# Fitting a helical minibinder to a bacterial N-acetyltransferase domain

The binder covers a patch formed by two helices and their adjoining loops on the target, a bacterial N-acetyltransferase domain-containing protein. Leucine and phenylalanine side chains make the centre of the patch hydrophobic, while lysines, arginines and aspartates give it a charged rim.

Target sequence: MHHPDLAIRPYQASDEAAVIQLWQACGLTRPWNDPRKDIARKLTVQPEWFLVGAAQGRIVASVMAGYDGHRGWINYLSVDPACRKRGYGKALVDAVEQRFIEAGCPKINLLIRGDNVAVQDFYRLLGFTQDDVISYGKRLIPDTGEQAWG

Starting binder sequence: MSEFEEFARYLERRGDREAARVFRRMIEMLREVPPEDRPEFLERYLEALEDLFGEEEAQALYRMLRRALESN

Predicted complex (target, then binder):
């Protein structure tokens, strides 16, 4: 999918600083989670589905998508706050949807914080619906900056 | 809300099927809201429309929806 003002492409190593700045501007980073580790892990699993969006040569959007053979997943969808209201979020979602369709993925899942009404409205208008389920998680590796075994 | 349906069909006839689908979903979302609260929710949905289509297209869709709410 194309947006005339946004060039969407896979992440490249040279994008790291810009993507981390973008995530920080979007409030997606925490002091106890190193975003470089998130990127490093993603680069070992379907790196071609880690997309960035560039406007006038500057990274202003990103998304980490993945297909686990059962469901597609969207994570870290981000648009530079200064560049919102330009359709960039939809452009990235369209791009990953096309990749999911080509892979034969039957359904996309994502998680939204219960208090994030704006993001809920965004996805509802794109045709996503809330599943009648409860999400459970179990942390396997502590969130601290230090590794348990190295 | 026959005016909403006419506009959705207009969008479909000109080939803008995605906008028509979004417009129909917004109508369904507004029907979940008590009538007295719909103007407030319409303003909230405008922000989502702007994130989807950009300001110009979102405002055009918003103005049509608002006119239809006022005439019905």
């Amino acid at each position: 999918m194309h947006h005339p003002d946004l060039a969407i492409r896979p992440y490249q190593a040279s994008d790291e600083a810009a993507v981390i700045q973008l995530w920080q501007a979007c409030g997606l980073t925490r002091p106890w989670n190193d975003p470089r580790k998130d990127i490093a892990r993603k680069l070992t699993v379907q790196p071609e589905w880690f997309l960035v969006g560039a406007a006038q040569g500057r990274i202003v959007a990103s998304v980490m998508a993945g297909y686990d053979g059962h469901r597609g997943w969207i994570n870290y969808l981000s648009v530079d706050p200064a560049c919102r209201k330009r359709g960039y979020g939809k452009a990235l979602v369209d791009a990953v949807e096309q990749r999911f369709i080509e892979a034969g993925c039957p359904k996309i899942n994502l998680l939204i914080r219960g208090d994030n009404v704006a993001v809920q409205d965004f996805y509802r208008l794109l045709g996503f619906t809330q599943d009648d389920v409860i999400s459970y998680g179990k942390r396997l590796i502590p969130d601290t900056g230090e590794q348990a075994w190295g | 809300m026959s005016e909403f349906e006419e506009f959705a069909r207009y969008l479909e006839r000109r080939g803008d099927r995605e906008a028509a689908r979004v417009f129909r979903r917004m109508i369904e979302m507004l029907r979940e809201v008590p009538p007295e609260d719909r103007p407030e929710f319409l303003e909230r949905y405008l922000e989502a429309l702007e994130d989807l289509f950009g300001e110009e297209e979102a405002q055009a869709l918003y103005r049509m929806l608002r006119r239809a709410l006022e005439s019905n």

The 72-residue binder lays its second and third helices across this surface. Its Val22, Met26, Met29, Leu49 and Leu52 gather around target Leu125, and salt bridges line the edges. All structures and binding outcomes here are computed predictions, untested by experiment. Each candidate makes one or two changes to the running best binder, initially the starting design.

## Candidate 1

Changing Glu18 to Ser and Met26 to Gly is expected to reduce affinity. Glu18 forms a salt bridge with target Lys90, and Met26 rests against target Leu125. The altered binder cannot be placed reliably on the target. Shorter side chains and glycine's poor fit to a helix could both contribute.

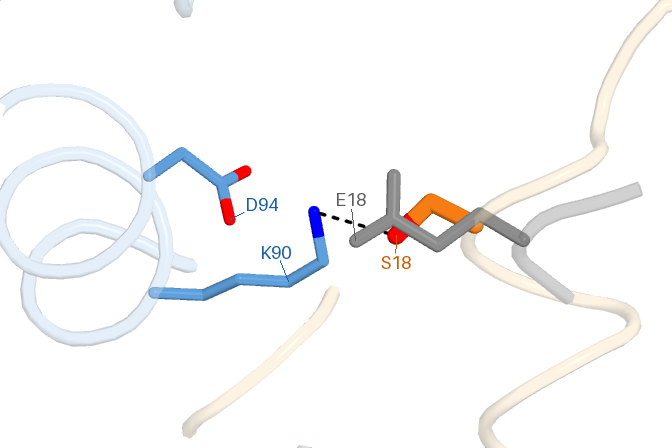
Binder Glu18 to Ser near target Lys90 and Asp94, with the old side chain gray, the new one orange and target residues blue. Throughout, dashed lines are the polar contacts of just the one model drawn; the description keeps to bonds found in a majority of the models.

## Candidate 2

With Leu49 to Met and Leu52 to Met, the design is predicted to bind far more weakly. Both leucines touch target Leu125, and Leu52 also reaches target Lys90, Phe122 and Leu126. No dependable complex emerges. Longer, more flexible methionine may fit this centre poorly at either position or both.

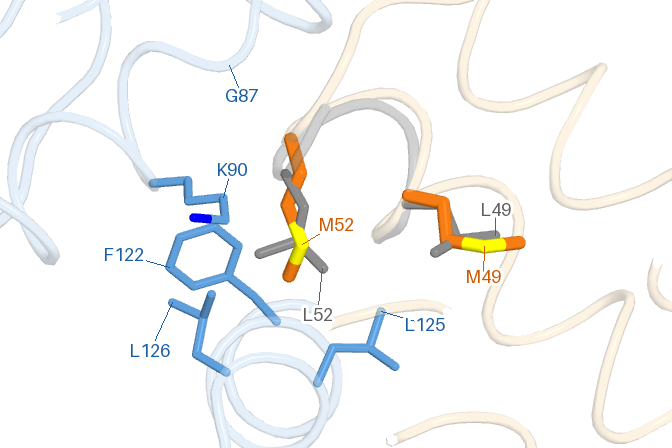
Binder Leu49 to Met and Leu52 to Met, with target Gly87, Lys90, Phe122, Leu125 and Leu126.

## Candidate 3

Glu18 to Arg is predicted to be severely damaging. The glutamate pairs with target Lys90, although it also lies near the like-charged target Asp94. Arginine's placement is uncertain, but the result suggests that attraction to the lysine matters more than repulsion from the aspartate.

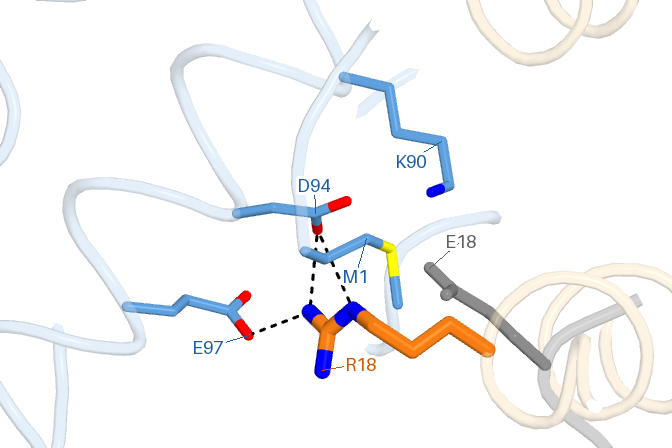
Binder Glu18 to Arg, with target Met1, Lys90, Asp94 and Glu97.

## Candidate 4

Arg25 to Thr with Asp51 to Glu gives a poorer predicted binder. Arg25 lies along target Leu125, Leu126 and Gly127, hydrogen bonding to the Leu125 backbone. Asp51 pairs with target Arg84, bonds to the backbone of target Lys85 and touches target Phe122. The new contacts are unresolved, and neither change can be blamed alone.

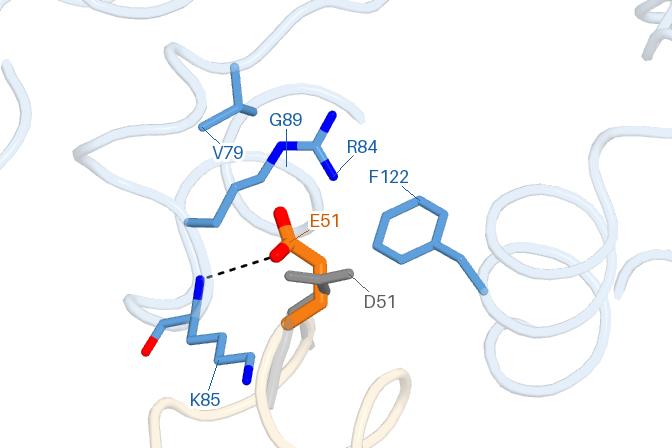
Binder Asp51 to Glu, with target residues including Arg84, Lys85 and Phe122.

## Candidate 5

Arg44 to Ser is expected to reduce affinity sharply. From the third helix, Arg44 leans on target Val117 and forms a salt bridge with target Asp121. The variant has no trustworthy binding geometry, probably because a short, neutral serine offers neither the reach nor the charge.

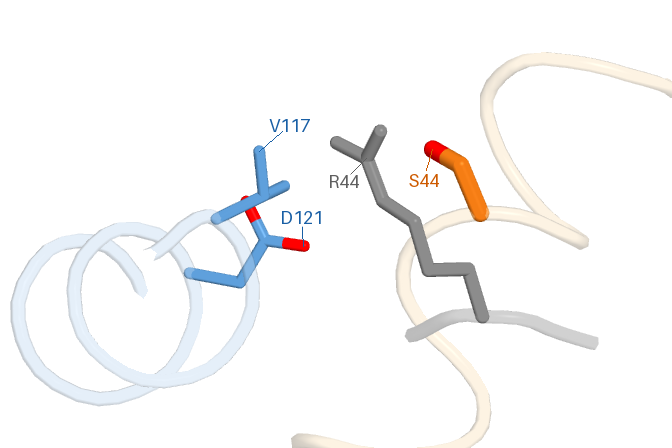
Binder Arg44 to Ser, with target Val117 and Asp121.

## Candidate 6

Combining Glu18 to Gln with Glu47 to Tyr makes a much poorer predicted binder. Glutamine keeps the size of Glu18 but lacks the charge that pairs with target Lys90, while Glu47 has no consistent target partner. The lost charge is a plausible cause, though the complex is too uncertain to exclude an effect of the tyrosine.

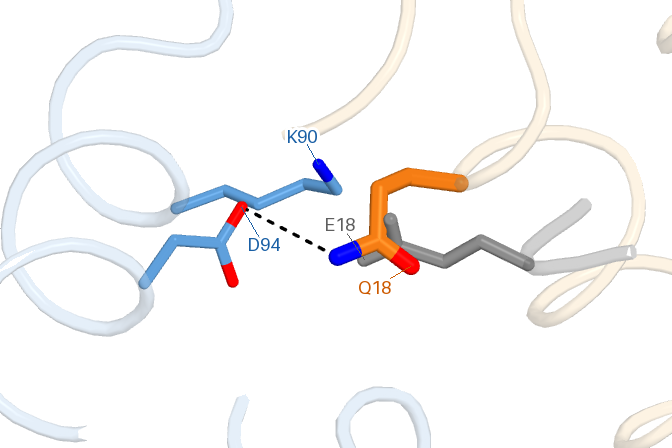
Binder Glu18 to Gln, with target Lys90 and Asp94.

## Candidate 7

Ala8 to Leu is expected to enhance affinity. Neither side chain makes lasting contact with the target from this site in the first helix, so the interface does not explain the gain. Leucine may improve packing within the binder itself. This candidate becomes the running best.

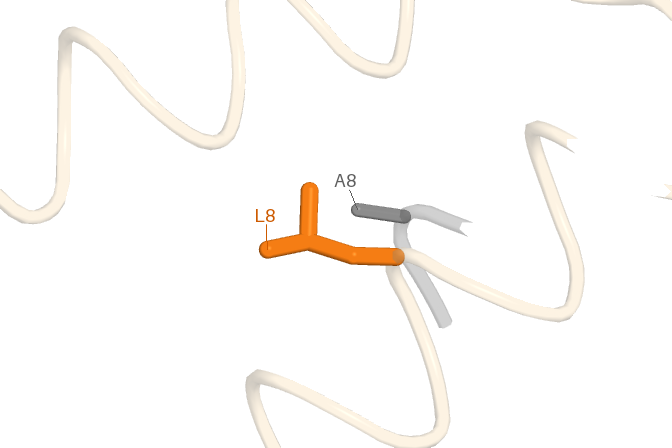
Binder Ala8 to Leu, with no target residue close enough to draw.

## Candidate 8

Arg25 to Asn and Met26 to Ile are together predicted to be highly damaging. Asn25 keeps the backbone hydrogen bond to target Leu125, and Ile26 still touches that leucine, but the arginine's packing against target Leu125 and Gly127 disappears.

The effects spread. Binder Met29 leaves target Leu125, binder Glu32 loses its salt bridge to target Arg124, and binder Arg44 leaves target Val117 and sits near that same positive Arg124. New contacts from binder Tyr45 to target Arg124 and Leu125 apparently fail to compensate.

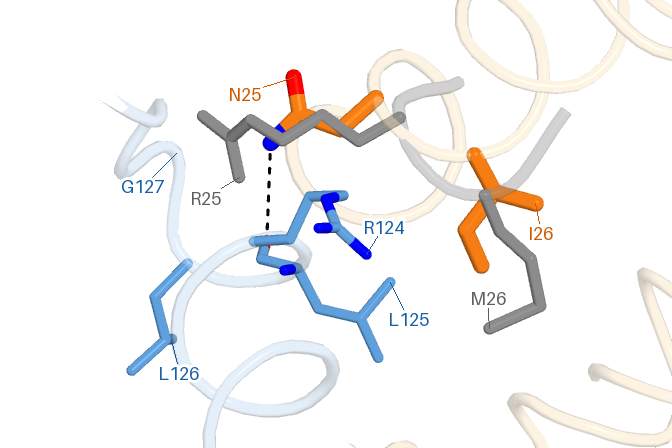
Binder Arg25 to Asn and Met26 to Ile, with target Arg124, Leu125, Leu126 and Gly127.

## Candidate 9

The Val22 to Ala variant is expected to be a far weaker binder. Valine meets target Leu125 from the second helix. With alanine the binder finds no convincing position, perhaps because a lone methyl group leaves a gap beside that leucine.

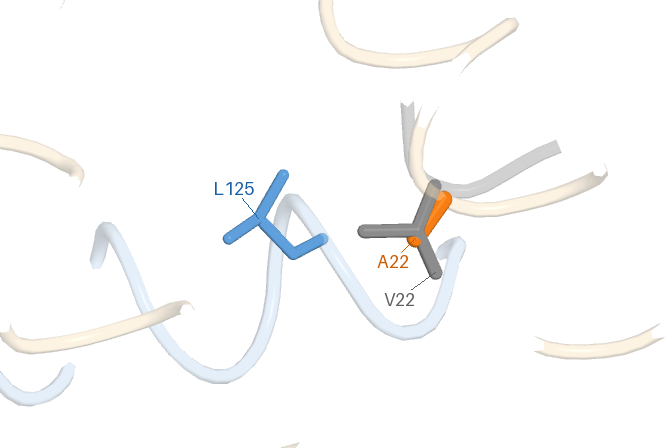
Binder Val22 to Ala beside target Leu125.

## Candidate 10

After Arg66 to Leu, the design is predicted to bind more weakly. This fourth-helix position has no persistent target contact in either form. Even so, binder Arg25 and Met29 lose their packing against target Leu125, and binder Glu32 loses its bridge to target Arg124. Binder Arg44 approaches that arginine, while binder Tyr45 gains hydrogen bonds to it and to target Asp121. How the change produces these shifts is unclear.

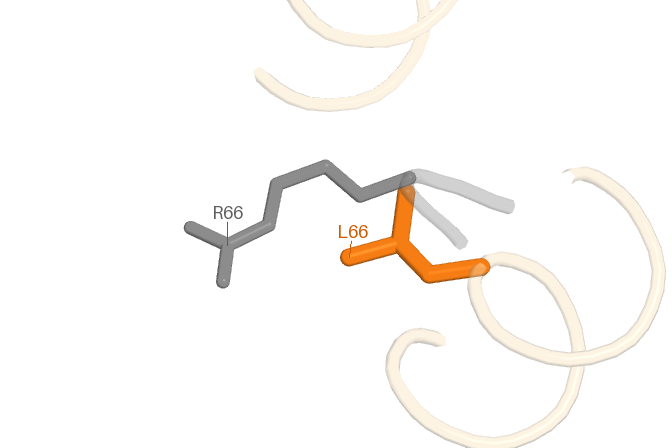
Binder Arg66 to Leu, with no target residue near enough to show.

## Candidate 11

Tyr45 to Trp yields a much poorer predicted binder. The tyrosine, in the third helix, lies against target Asp121. Tryptophan's contacts cannot be assigned with confidence, but its larger ring system may be hard to accommodate there.

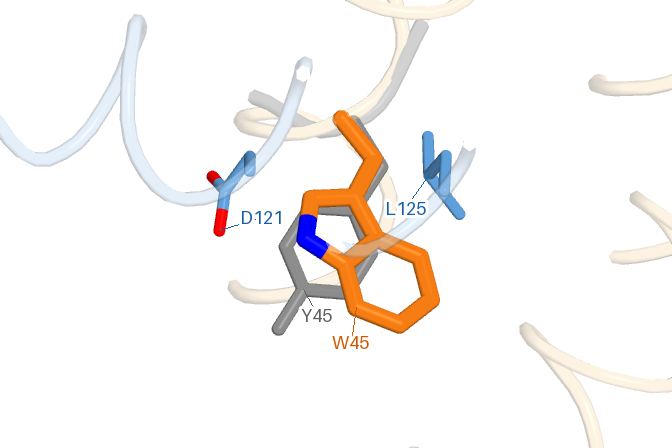
Binder Tyr45 to Trp, with target Asp121 and Leu125.

## Candidate 12

Pairing Arg25 to Asn with Arg38 to Asp is expected to reduce affinity greatly. Arg25 engages target Leu125 and Gly127, whereas Arg38, in the third helix, has no regular contact with the target. The pair makes the binder more negative, but without a reliable complex the cause remains open.

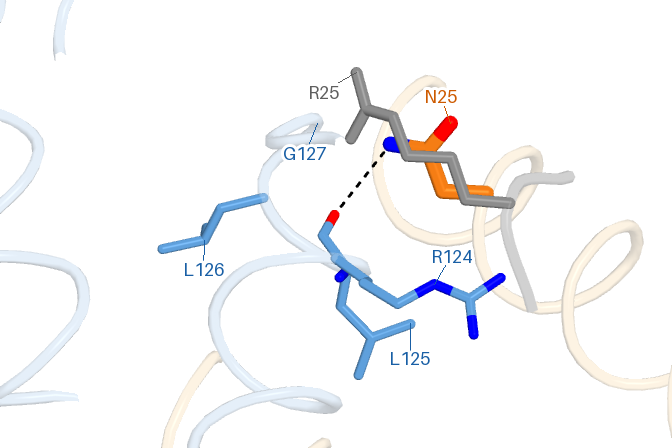
Binder Arg25 to Asn, with target Arg124, Leu125, Leu126 and Gly127.

## Candidate 13

A design carrying Arg44 to Thr and Glu55 to Val is predicted to bind much more weakly. Arg44 holds target Val117 and Asp121, while Glu55 only grazes target Lys85. The new arrangement is uncertain. Losing the arginine is a likely cause, given candidate 5, although valine may contribute.

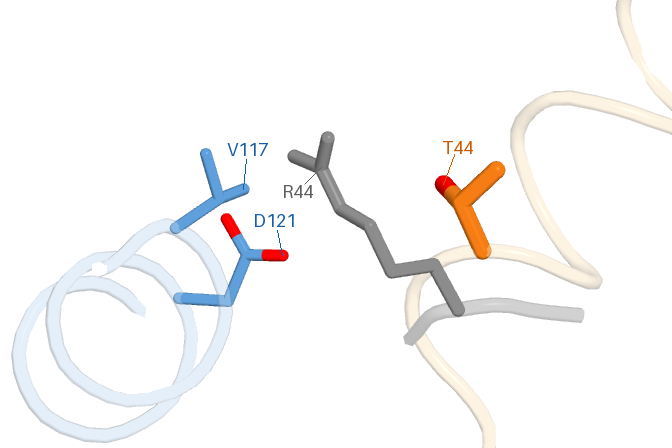
Binder Arg44 to Thr, with target Val117 and Asp121.

## Candidate 14

Arg25 to Glu is predicted to be very damaging. Arginine hydrogen bonds to the backbone of target Leu125, near the end of a helix where carbonyl oxygens are typically exposed. No clear binding mode is found for glutamate, whose negative side chain cannot donate such a bond and may be repelled there.

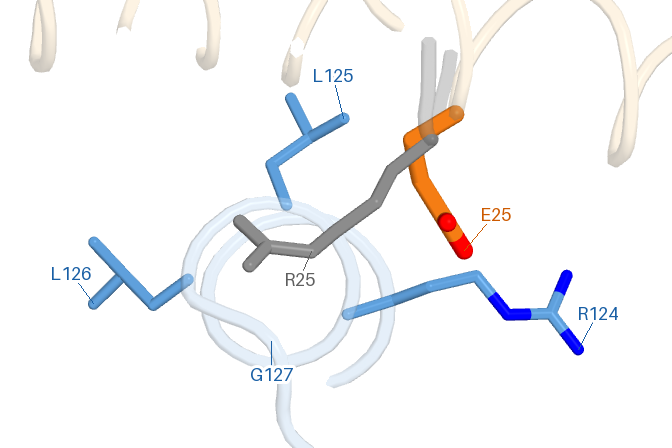
Binder Arg25 to Glu, with target Arg124, Leu125, Leu126 and Gly127.

## Candidate 15

Phe23 to Leu with Arg25 to Asn is predicted to be advantageous. Asn25 gives up target Gly127 but keeps both the backbone hydrogen bond and the packing at target Leu125. Position 23 has no stable target contact before or after.

Asn25 also appears in candidates 8 and 12, so the accompanying change evidently matters. Leu23 may adjust how the second helix sits, but neither change is tested alone. Both join Leu8 in the running best.

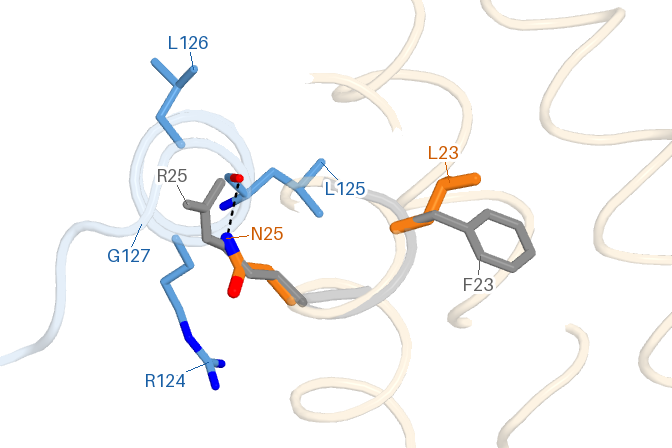
Binder Phe23 to Leu and Arg25 to Asn, with target Arg124, Leu125, Leu126 and Gly127.

## Candidate 16

On its own, Glu18 to Ser is expected to give a much weaker binder. Serine hydrogen bonds to target Lys90 and Asp94, but the salt bridge and packing with the lysine are gone. Binder Asn25 also loses its packing against target Leu125, Glu32 its bridge to target Arg124, and Arg44 its contact with target Val117. Binder Arg44 now lies near target Arg124, and binder Tyr45 bonds to target Asp121 and Arg124. The added hydrogen bonds seem a poor exchange for the charge pairs and packing.

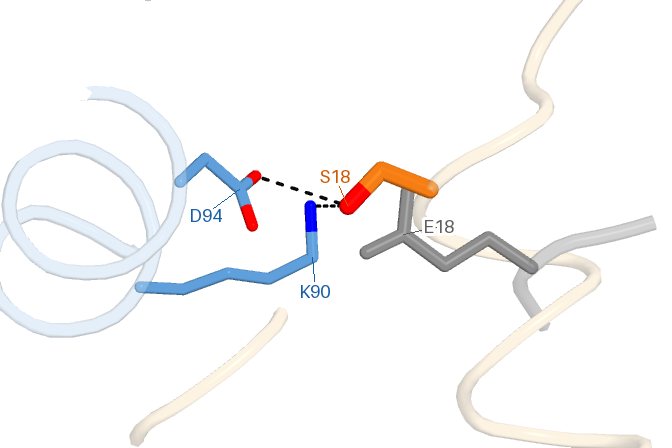
Binder Glu18 to Ser, with target Lys90 and Asp94.

## Candidate 17

Val22 to Ala, made in the current running best, is predicted to weaken binding greatly. Valine sits snugly against target Leu125, whereas alanine only brushes it. This supports the idea from candidate 9 that the position needs hydrophobic bulk.

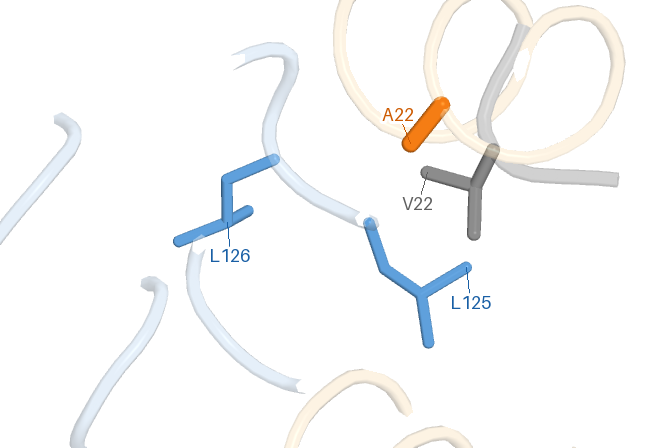
Binder Val22 to Ala, with target Leu125 and Leu126.

## Candidate 18

In this background, Arg44 to Ser produces a far poorer predicted binder. Arg44 still contacts target Val117 and Asp121 in the running best, and with serine the complex again becomes ill defined. The changes carried so far apparently do not reduce the need for this arginine.

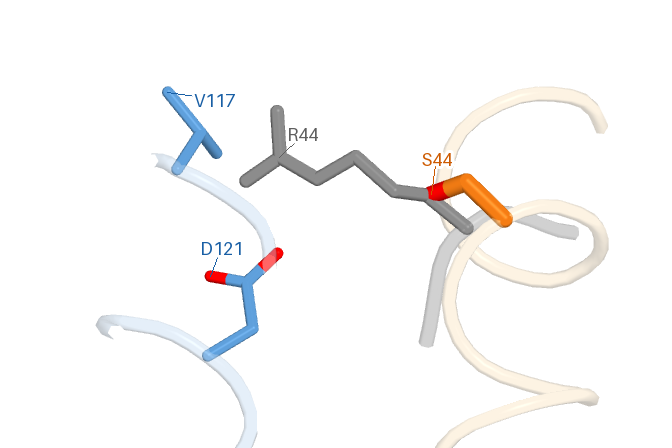
Binder Arg44 to Ser, with target Val117 and Asp121.

## Candidate 19

With Asp51 to Glu and Leu52 to Val, the design is predicted to bind more tightly. Glu51 keeps the salt bridge to target Arg84, the backbone hydrogen bond to target Lys85 and the contact with target Phe122, and now also packs against that arginine and lysine. Val52 retains the leucine's partners, target Lys90, Phe122, Leu125 and Leu126. Binder Ala48 and Leu49 gain contact with target Leu125.

The smaller valine may let the third helix settle closer while glutamate reaches along the loop, though their contributions cannot be separated. Both changes are kept.

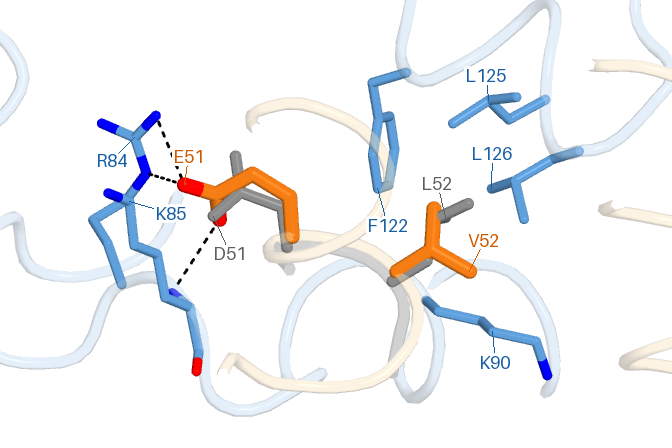
Binder Asp51 to Glu and Leu52 to Val, with target Arg84, Lys85, Lys90, Phe122, Leu125 and Leu126.

## The resulting design

Candidate 19 is the best overall and is expected to be a far stronger binder than the starting design, with a confidently predicted interface. It carries Ala8 to Leu, Phe23 to Leu, Arg25 to Asn, Asp51 to Glu and Leu52 to Val.

Final binder sequence: MSEFEEFLRYLERRGDREAARVLRNMIEMLREVPPEDRPEFLERYLEALEEVFGEEEAQALYRMLRRALESN

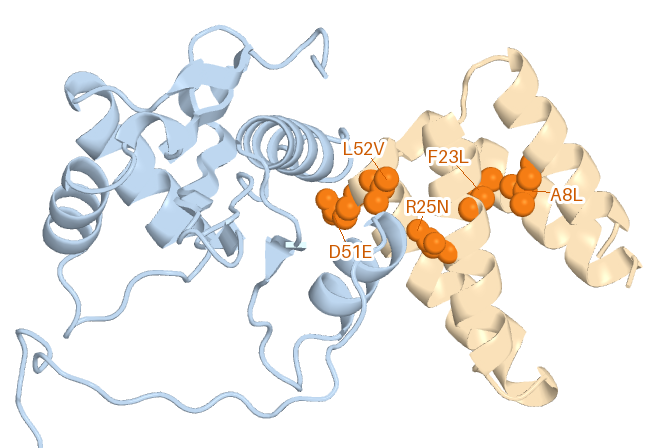
The whole final complex, with the target pale blue, the binder pale orange and side chains that differ from the start as orange spheres.

## What this target wants from a binder

The predictions favor a close hydrophobic fit around target Leu125, supplied by binder Val22, Met26, Met29, Ala48, Leu49 and Val52. Beside it, binder position 25 appears to suit a hydrogen bond donor to the target backbone, either arginine or, in the company of Leu23, asparagine.

At the rim, they favor complementary charges, most clearly binder Glu18 against target Lys90 and binder Arg44 against target Asp121. The binder's Glu32, Glu50 and Glu51 complete the rim by pairing with target Arg124, Lys85 and Arg84, respectively, with Glu51 favored alongside Val52. Away from the interface, they prefer leucine to alanine at binder position 8.

They argue against removing the charge at binder positions 18 or 44, shrinking Val22, placing an acid at 25, enlarging Tyr45 to tryptophan, or using methionine at both 49 and 52.